Researcher: The target is a DUF7424 domain-containing protein from Paraphotobacterium marinum, possibly just one domain of it, and the binder is a 66-residue minibinder.

Target sequence: MINCFLCLIIALLTGCKTEAEIPVRFSDFNAKSTHKIQGKLIVEIPACKDYNSDMPSDSLFKIKQKLPYVFNGAKFENCFEKNFSSYALFSFPVSIVKSKTNLNMTQDTINISFDKNKSGFKSLSVFIPDKLRSSINKMIKSEIFIKKSDLKITLALDPEGKKGSFQILGGYLNNKPVQFGIFNNNGEKFKVTIPSYGIDLLLSGDYKYIAMYNAKF

Starting binder: DLEEIKKEVDEVLSSKNKDDATQFLFEKLKILIDYAEKTKDPKKHKEAGLTILKIQKFLVENFSAN

Predicted complex (target, then binder):
């Protein structure tokens, strides 16, 4: 009797993609206090449905059980197929962190901050605190649903009509690679994707990834 | 290759003459990003990322401070 062990190994070896997409409005940066927003976590799995029926697949059942223990508060929303691939969609909480926040309250979420300092340096930063980082690294080590090389984090930014400028020094703007440059925004929505070296920094220790530099909005 | 690039970056960042540094640092940044995207060695991936951050901080401070 052949079990599904071989299919699971193939899925782990073929680089199952996992993408977090976090919609952030510029009004979230101007809020007076730390608060939570909802992101989307999209996990590629071998199949949504069992081979012989319309019942949920084994891979879907497993990810629905495991993911909320990694991303506390994650909730399954849907499983769908696109371009011959299957995806499990979850919502999950993300923290918009303000200065002087007790970070013990945000240890189980991705943290996003927009900081101004006295030197005039303005940045949009992403941080994965130790509790969440440990849980993600445990799942990656098991190689069941997440591989480090296939993990992506995308900030879907909504300036809400405000014009501005910023720098990206390596990464992706609207899915296009960027090496260096000053970018002007006329108030439309845009996406910043963290490059693989940024993901490595986020998962390897107490490092922030600075997604936007010298931002003026 | 990575160790040599790190050494070259450190020498440029410590030099007194920064007028020609920007083009050199942009070229090394391109090489380092490509290296970081392709390497499978976790230690080298992190080292490349830290070097990229060092270059980025220098460029932001010296390019945008004026």
């Amino acid at each position: 009797m052949i079990n599904c062990f071989l299919c699971l190994i193939i899925a782990l070896l073929t680089g199952c993609k996992t993408e977090a997409e976090i919609p952030v409005r510029f009004s979230d940066f101007n809020a007076k206090s730390t608060h939570k927003i909802q992101g989307k976590l999209i996990v590629e799995i071998p199949a949504c449905k069992d081979y012989n029926s319309d019942m949920p697949s084994d891979s879907l059942f497993k990810i629905k059980q495991k993911l909320p223990y990694v991303f506390n508060g994650a909730k399954f929303e849907n499983c769908f197929e696109k371009n011959f691939s299957s995806y499990a969609l979850f919502s999950f909480p993300v923290s918009i962190v303000k200065s002087k926040t007790n970070l013990n309250m945000t240890q189980d979420t991705i943290n996003i901050s927009f900081d101004k300092n006295k030197s005039g340096f303005k940045s949009l930063s992403v941080f994965i605190p130790d509790k969440l980082r440990s849980s993600i690294n445990k799942m990656i080590k098991s190689e069941i649903f997440i591989k480090k090389s296939d993990l992506k984090i995308t900030l879907a930014l909504d300036p809400e009509g405000k014009k501005g400028s910023f720098q990206i020094l390596g990464g992706y703007l609207n899915n296009k690679p960027v090496q260096f440059g000053i970018f002007n925004n006329n108030g439309e929505k845009f996406k910043v994707t963290i490059p693989s070296y940024g993901i490595d920094l986020l998962l390897s220790g107490d490092y922030k990834y600075i997604a936007m530099y010298n931002a003026k909005f | 290759d990575l160790e040599e690039i790190k050494k070259e970056v450190d020498e440029v960042l410590s030099s007194k003459n920064k007028d020609d540094a920007t083009q050199f640092l942009f070229e090394k940044l391109k090489i380092l990003i490509d290296y970081a995207e392709k390497t499978k060695d976790p230690k080298k991936h992190k080292e490349a990322g830290l070097t990229i951050l060092k270059i980025q901080k220098f460029l932001v401070e010296n390019f945008s401070a004026n």

What is the site like?

Modeller: It spans helix, strands and loops, mixing hydrophobic and charged side chains. All structures and binding outcomes here are predictions, untested by experiment. The starting binder, our first baseline, has no reliable pose, so its residues have no known partners.

Researcher: Which way does affinity move with H45→Y and K46→M, in the binder's third helix?

Modeller: Downward, in the prediction. The mutant has no settled pose either, so contacts can't explain it.

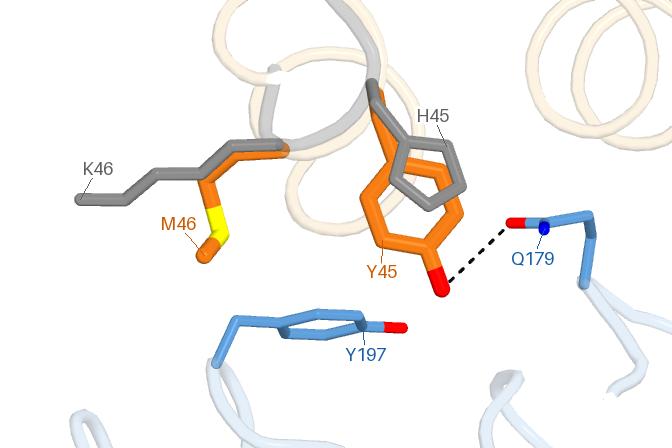
H45→Y and K46→M near target Q179 and Y197, with old side chains gray, new ones orange and target residues blue. Here and below, any dashes link polar atoms that lie close in one sampled model; the text counts only contacts that most of the models share.

Researcher: How would you classify E37→Q in helix 2, V60→S in helix 3 and F63→D in the tail?

Modeller: Decreased predicted binding. Two hydrophobic side chains turn polar, but with placement still uncertain, the cause is unclear.

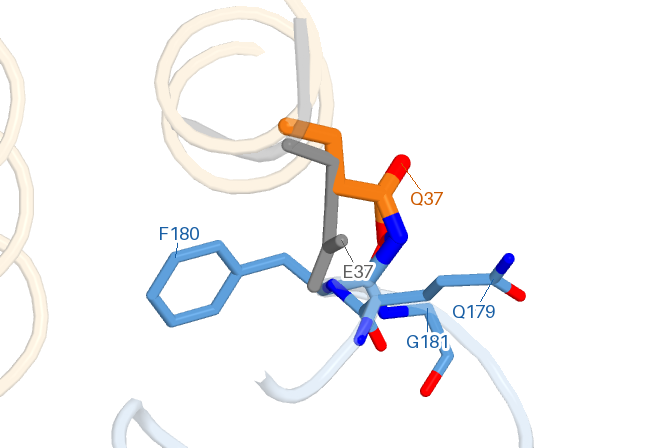
E37→Q with target Q179, F180 and G181.

Researcher: Does E37→K with L50→I, a charge reversal and a branching change in helix 3, keep, gain or lose binding?

Modeller: It is expected to lose binding, and no dependable interface emerges.

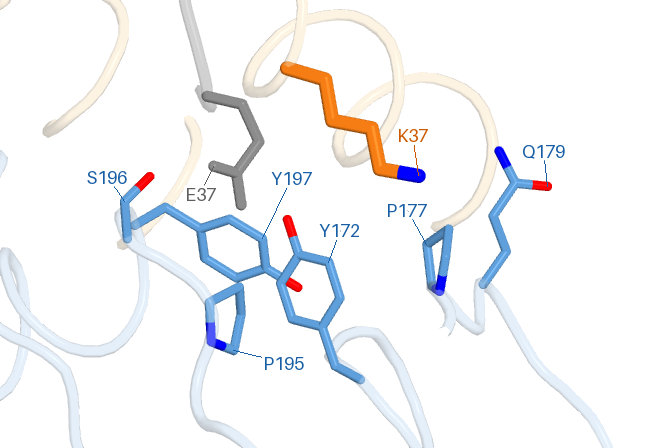
E37→K with target Y172, Q179, S196 and Y197.

Researcher: Do L29→H and A36→K, making helix 2 more polar, help it stick?

Modeller: No, modelled binding is worse, and the binder still lacks a clear position.

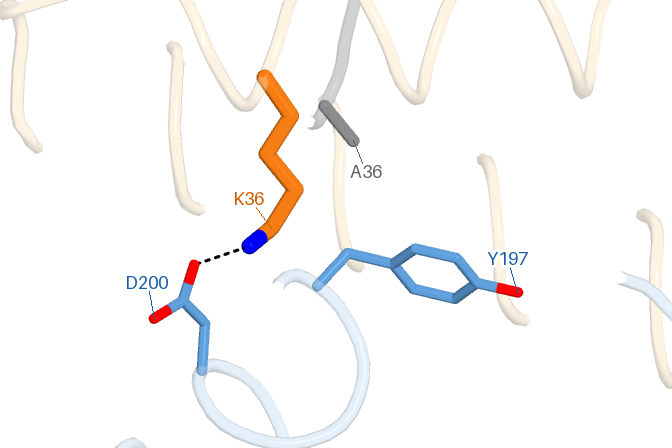
A36→K with target Y197 and D200.

Researcher: What's the verdict on K30→M in helix 2 with Q56→Y in helix 3?

Modeller: Unfavourable, with weaker predicted binding. The added hydrophobic surface yields no trustworthy pose.

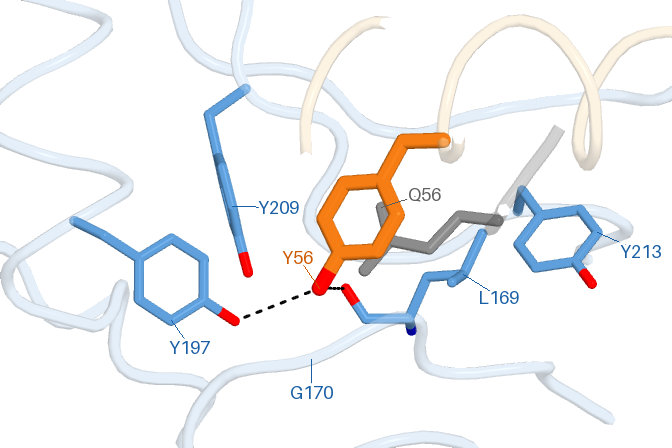
Q56→Y with target L169, Y197 and Y209.

Researcher: Where does affinity go with H45→M and F63→V?

Modeller: It is predicted to stay about level. Contacts do appear: M45 rests against target Y197 and D200, and V63 grazes target F121. That isn't enough to replace the baseline.

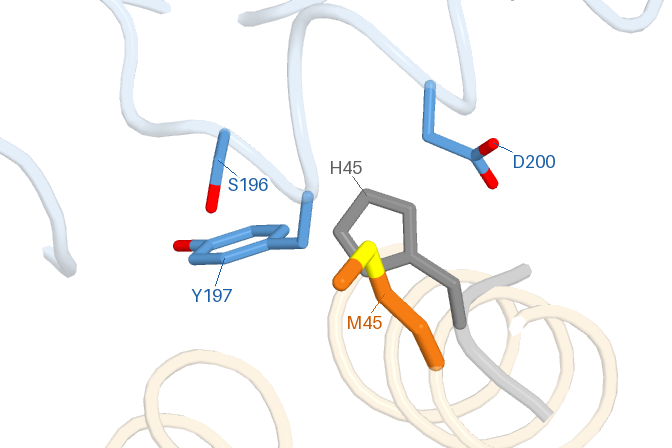
H45→M with target S196, Y197 and D200.

Researcher: How do you class F26→Y with A36→Q, adding polar groups to helix 2?

Modeller: Computed binding decreases, with no firm pose to show why.

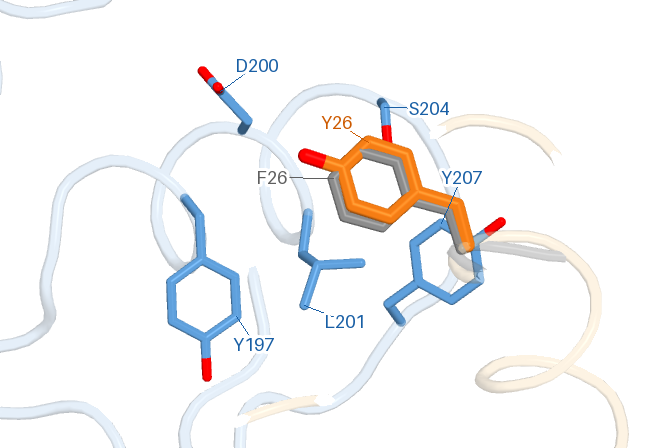
F26→Y with target Y197, D200 and L201.

Researcher: What should I expect from K40→R, in the loop after helix 2, with L53→M and L59→S in helix 3?

Modeller: Likely to keep about the same binding. The pose remains unresolved, and the baseline stays.

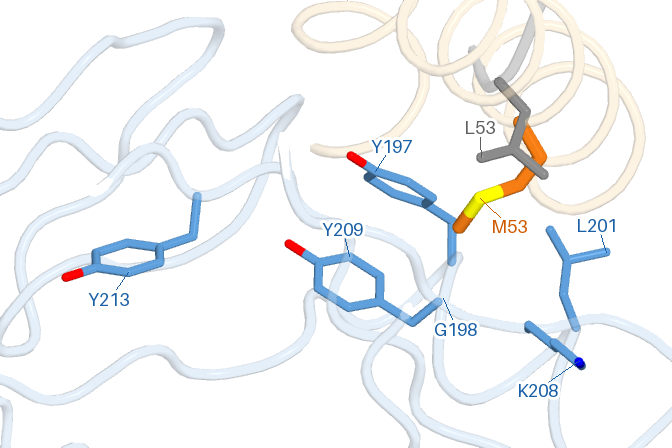
L53→M with target Y197, L201 and Y209.

Researcher: Does the bulkier combination A36→L, H45→Y and Q56→W stick better?

Modeller: No, it is predicted to bind worse, without a credible pose. Both mutants with Y45 fare worse, as do both with an aromatic at 56, though other substitutions always accompany them.

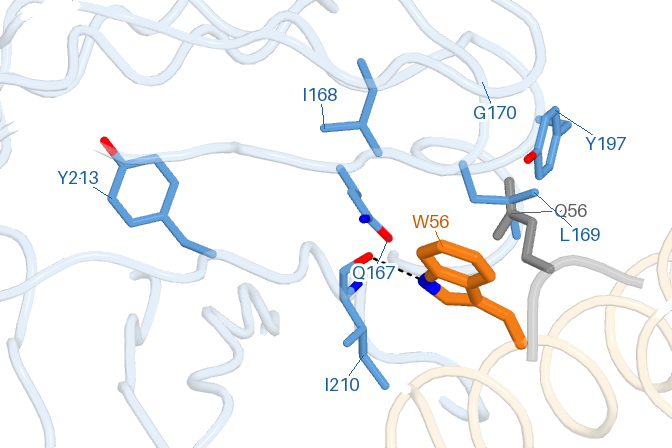
Q56→W with target L169, Y197 and Y213.

Researcher: And the verdict on I52→T with V60→I, in helix 3?

Modeller: Unfavourable in the prediction. Neither β-branched replacement has partners I can confidently assign.

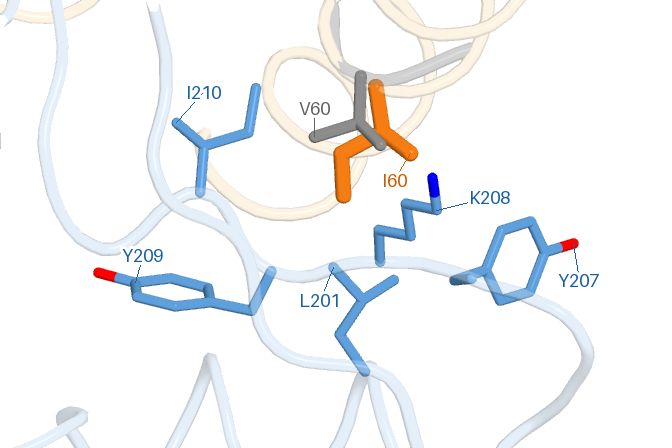
V60→I with target L201, Y207 and Y209.

Researcher: Which direction for H45→K with Q56→E, putting opposite charges along helix 3?

Modeller: Sharply upward in predicted affinity, and this becomes the baseline. The binder now has a defined pose. K45 forms a salt bridge with target D200, hydrogen-bonds to S196 and lies against Y197. E56 forms a salt bridge with target K208 and packs against L169 and Y209. Complementary charges three turns apart plausibly fix the helix's register, though neither substitution is tested alone.

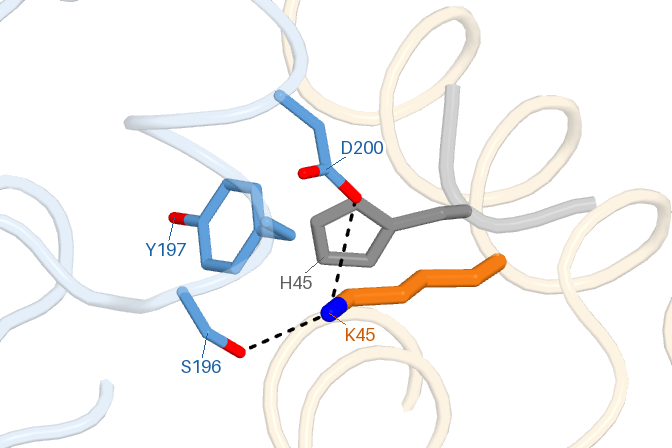
H45→K with target S196, Y197 and D200.

Researcher: Classify L29→I, I33→V and E56→P. In helix 2, L29 touches target F180 and I33 touches Q179 and Y197, while E56 holds that salt bridge.

Modeller: Greatly decreased predicted binding. The pose shifts, leaving I29 and P56 against target L169, and V33 against G170. The K208 bridge disappears, as does binder L59's contact with target M212. Proline removes the charge and tends to distort helices, so it is a likely culprit, but the other two may contribute.

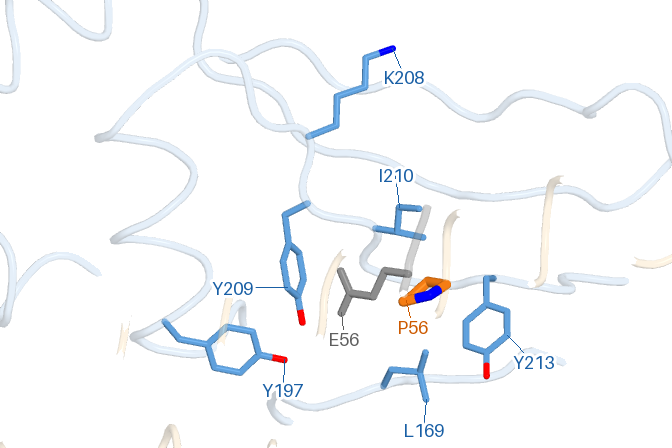
E56→P with target L169, K208 and Y209.

Researcher: Binder F26 and L29 both lean on target F180. Keep, gain or lose with F26→I and L29→Y?

Modeller: Likely to gain binding, and both are carried forward. I26 and Y29 still meet F180, and binder L59 joins them. Y29 also reaches target L169 and hydrogen-bonds to the G170 backbone. Tyrosine seems to suit a spot offering both hydrophobic surface and a backbone partner, and the smaller I26 may make room.

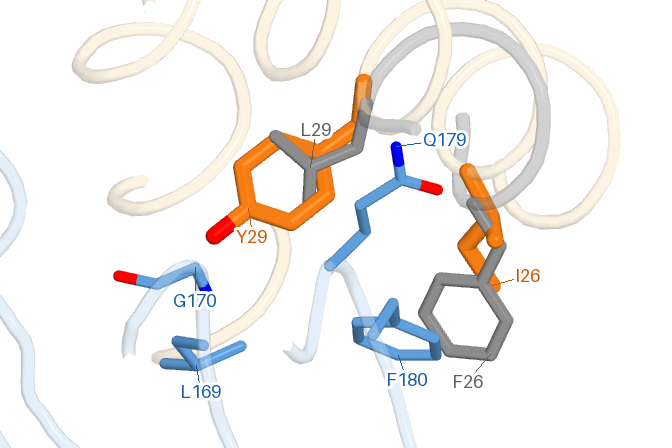
L29→Y and F26→I with target L169, G170, Q179 and F180.

Researcher: Do I33→Y, I52→W and A65→N improve sticking? Both isoleucines contact target Y197, I33 also meets Q179, and A65 in the tail touches F121.

Modeller: No, modelled binding worsens. Y33 hydrogen-bonds to the target's G171 backbone, W52 spreads across G170, P195, Y197 and K208, and N65 stays on F121. But binder positions 33, 36 and 37 lose target Y197, and L53 loses Y209. The large rings may disturb the existing fit, outweighing their new contacts.

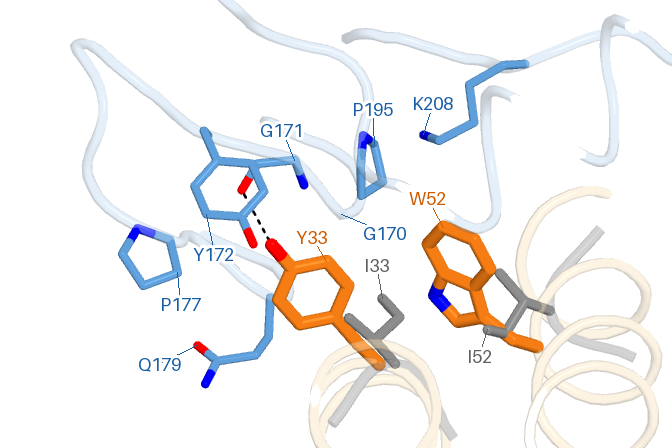
I33→Y and I52→W with target G170, G171, Q179, P195 and K208.

Researcher: What's the verdict on G49→A, L50→K and L53→H in helix 3? G49 only brushes target Y197 and L201, L50 brushes L201 and D206, and L53 sits against L201, D206 and Y209.

Modeller: Favourable: predicted binding improves, giving a new baseline. A49 packs against target Y197 and L201. K50 forms a salt bridge with target D206 and a hydrogen bond with S204. H53 keeps leucine's partners and adds a hydrogen bond to the target's Y207 backbone. Binder E56 gains one to the Y209 backbone, although E37 loses its bonds to S196.

Alanine probably fills a small gap and steadies the helix, while lysine and histidine suit the polar loop better than leucines. The credit can't be divided among them.

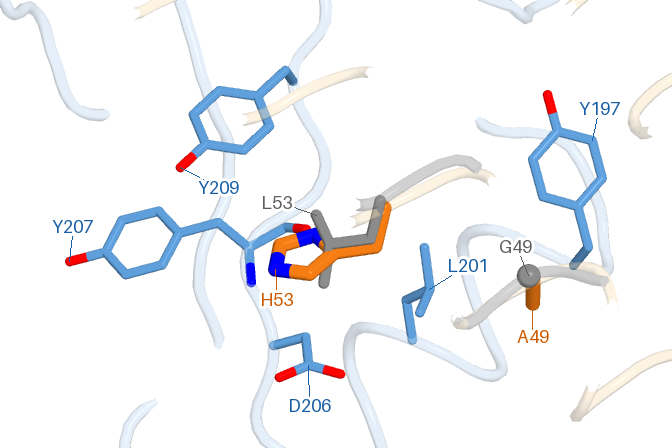
L53→H and G49→A with target Y197, L201, D206, Y207 and Y209.

Researcher: Which way with K18→P, in the loop before helix 2, and E47→Q in helix 3? Neither old residue consistently touches the target.

Modeller: Predicted affinity stays roughly put, and so does the baseline. The replacements make no steady contact either, which probably explains it.

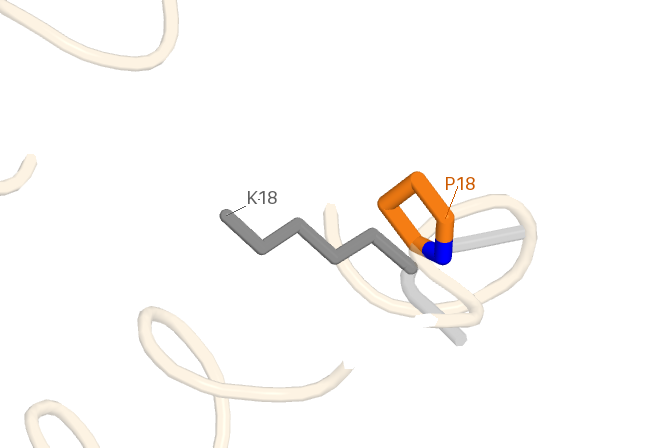
K18→P, with no target residue close enough to be drawn.

Researcher: How would you classify K46→M with F63→L? Binder K46 sits near the like-charged target K148. F63 packs against target F121 and M212, and its backbone hydrogen-bonds to N117.

Modeller: Essentially unchanged in the prediction, so neither is kept. M46 removes the charge clash and touches target D200. L63 retains N117 and M212 but loses F121, while binder Y29 loses target L169 and E56 loses its bond to the Y209 backbone. The gains and losses may cancel.

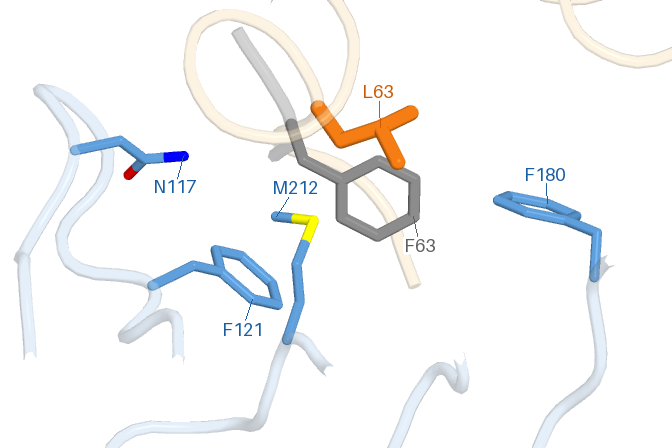
F63→L with target N117, F121, F180 and M212.

Researcher: Which design comes out best overall?

Modeller: The one combining F26→I, L29→Y, H45→K, G49→A, L50→K, L53→H and Q56→E. It has a confident modelled interface and far better predicted binding than the start.

Its sequence: DLEEIKKEVDEVLSSKNKDDATQFLIEKYKILIDYAEKTKDPKKKKEAAKTIHKIEKFLVENFSAN

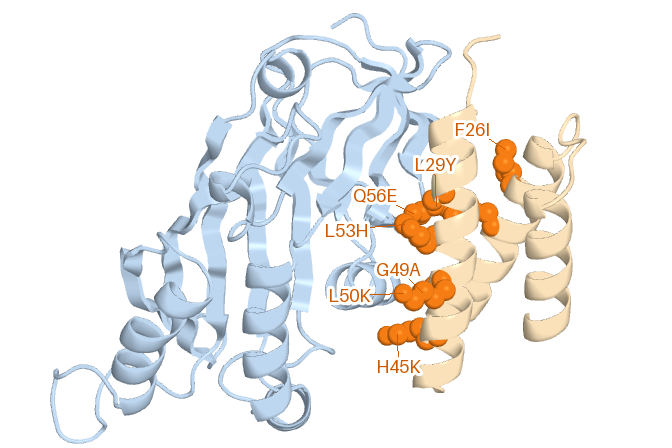
The final complex, with the target pale blue, the binder pale orange and side chains that differ from the start as orange spheres.

Researcher: So what does this target want from a binder?

Modeller: The predictions favour matched charges along binder helix 3: lysine at 45 for target D200, lysine at 50 for D206, and glutamate at 56 for K208. Between them, alanine at 49 fits against target Y197 and L201, and histidine at 53 combines packing with a hydrogen bond to the Y207 backbone.

They also favour modestly sized hydrophobic residues at binder 33, 36 and 52 around target Y197. Isoleucine at 26 and tyrosine at 29 cover target F180, with the tyrosine also bonding to the G170 backbone. Binder L59, V60 and F63 pack against target M212.

They argue against proline at 56, large aromatics at 33 and 52 together and, more tentatively, tyrosine at 45 or aromatics at 56. Since every mutant combines substitutions, these preferences are firmer for the combinations than for any single position.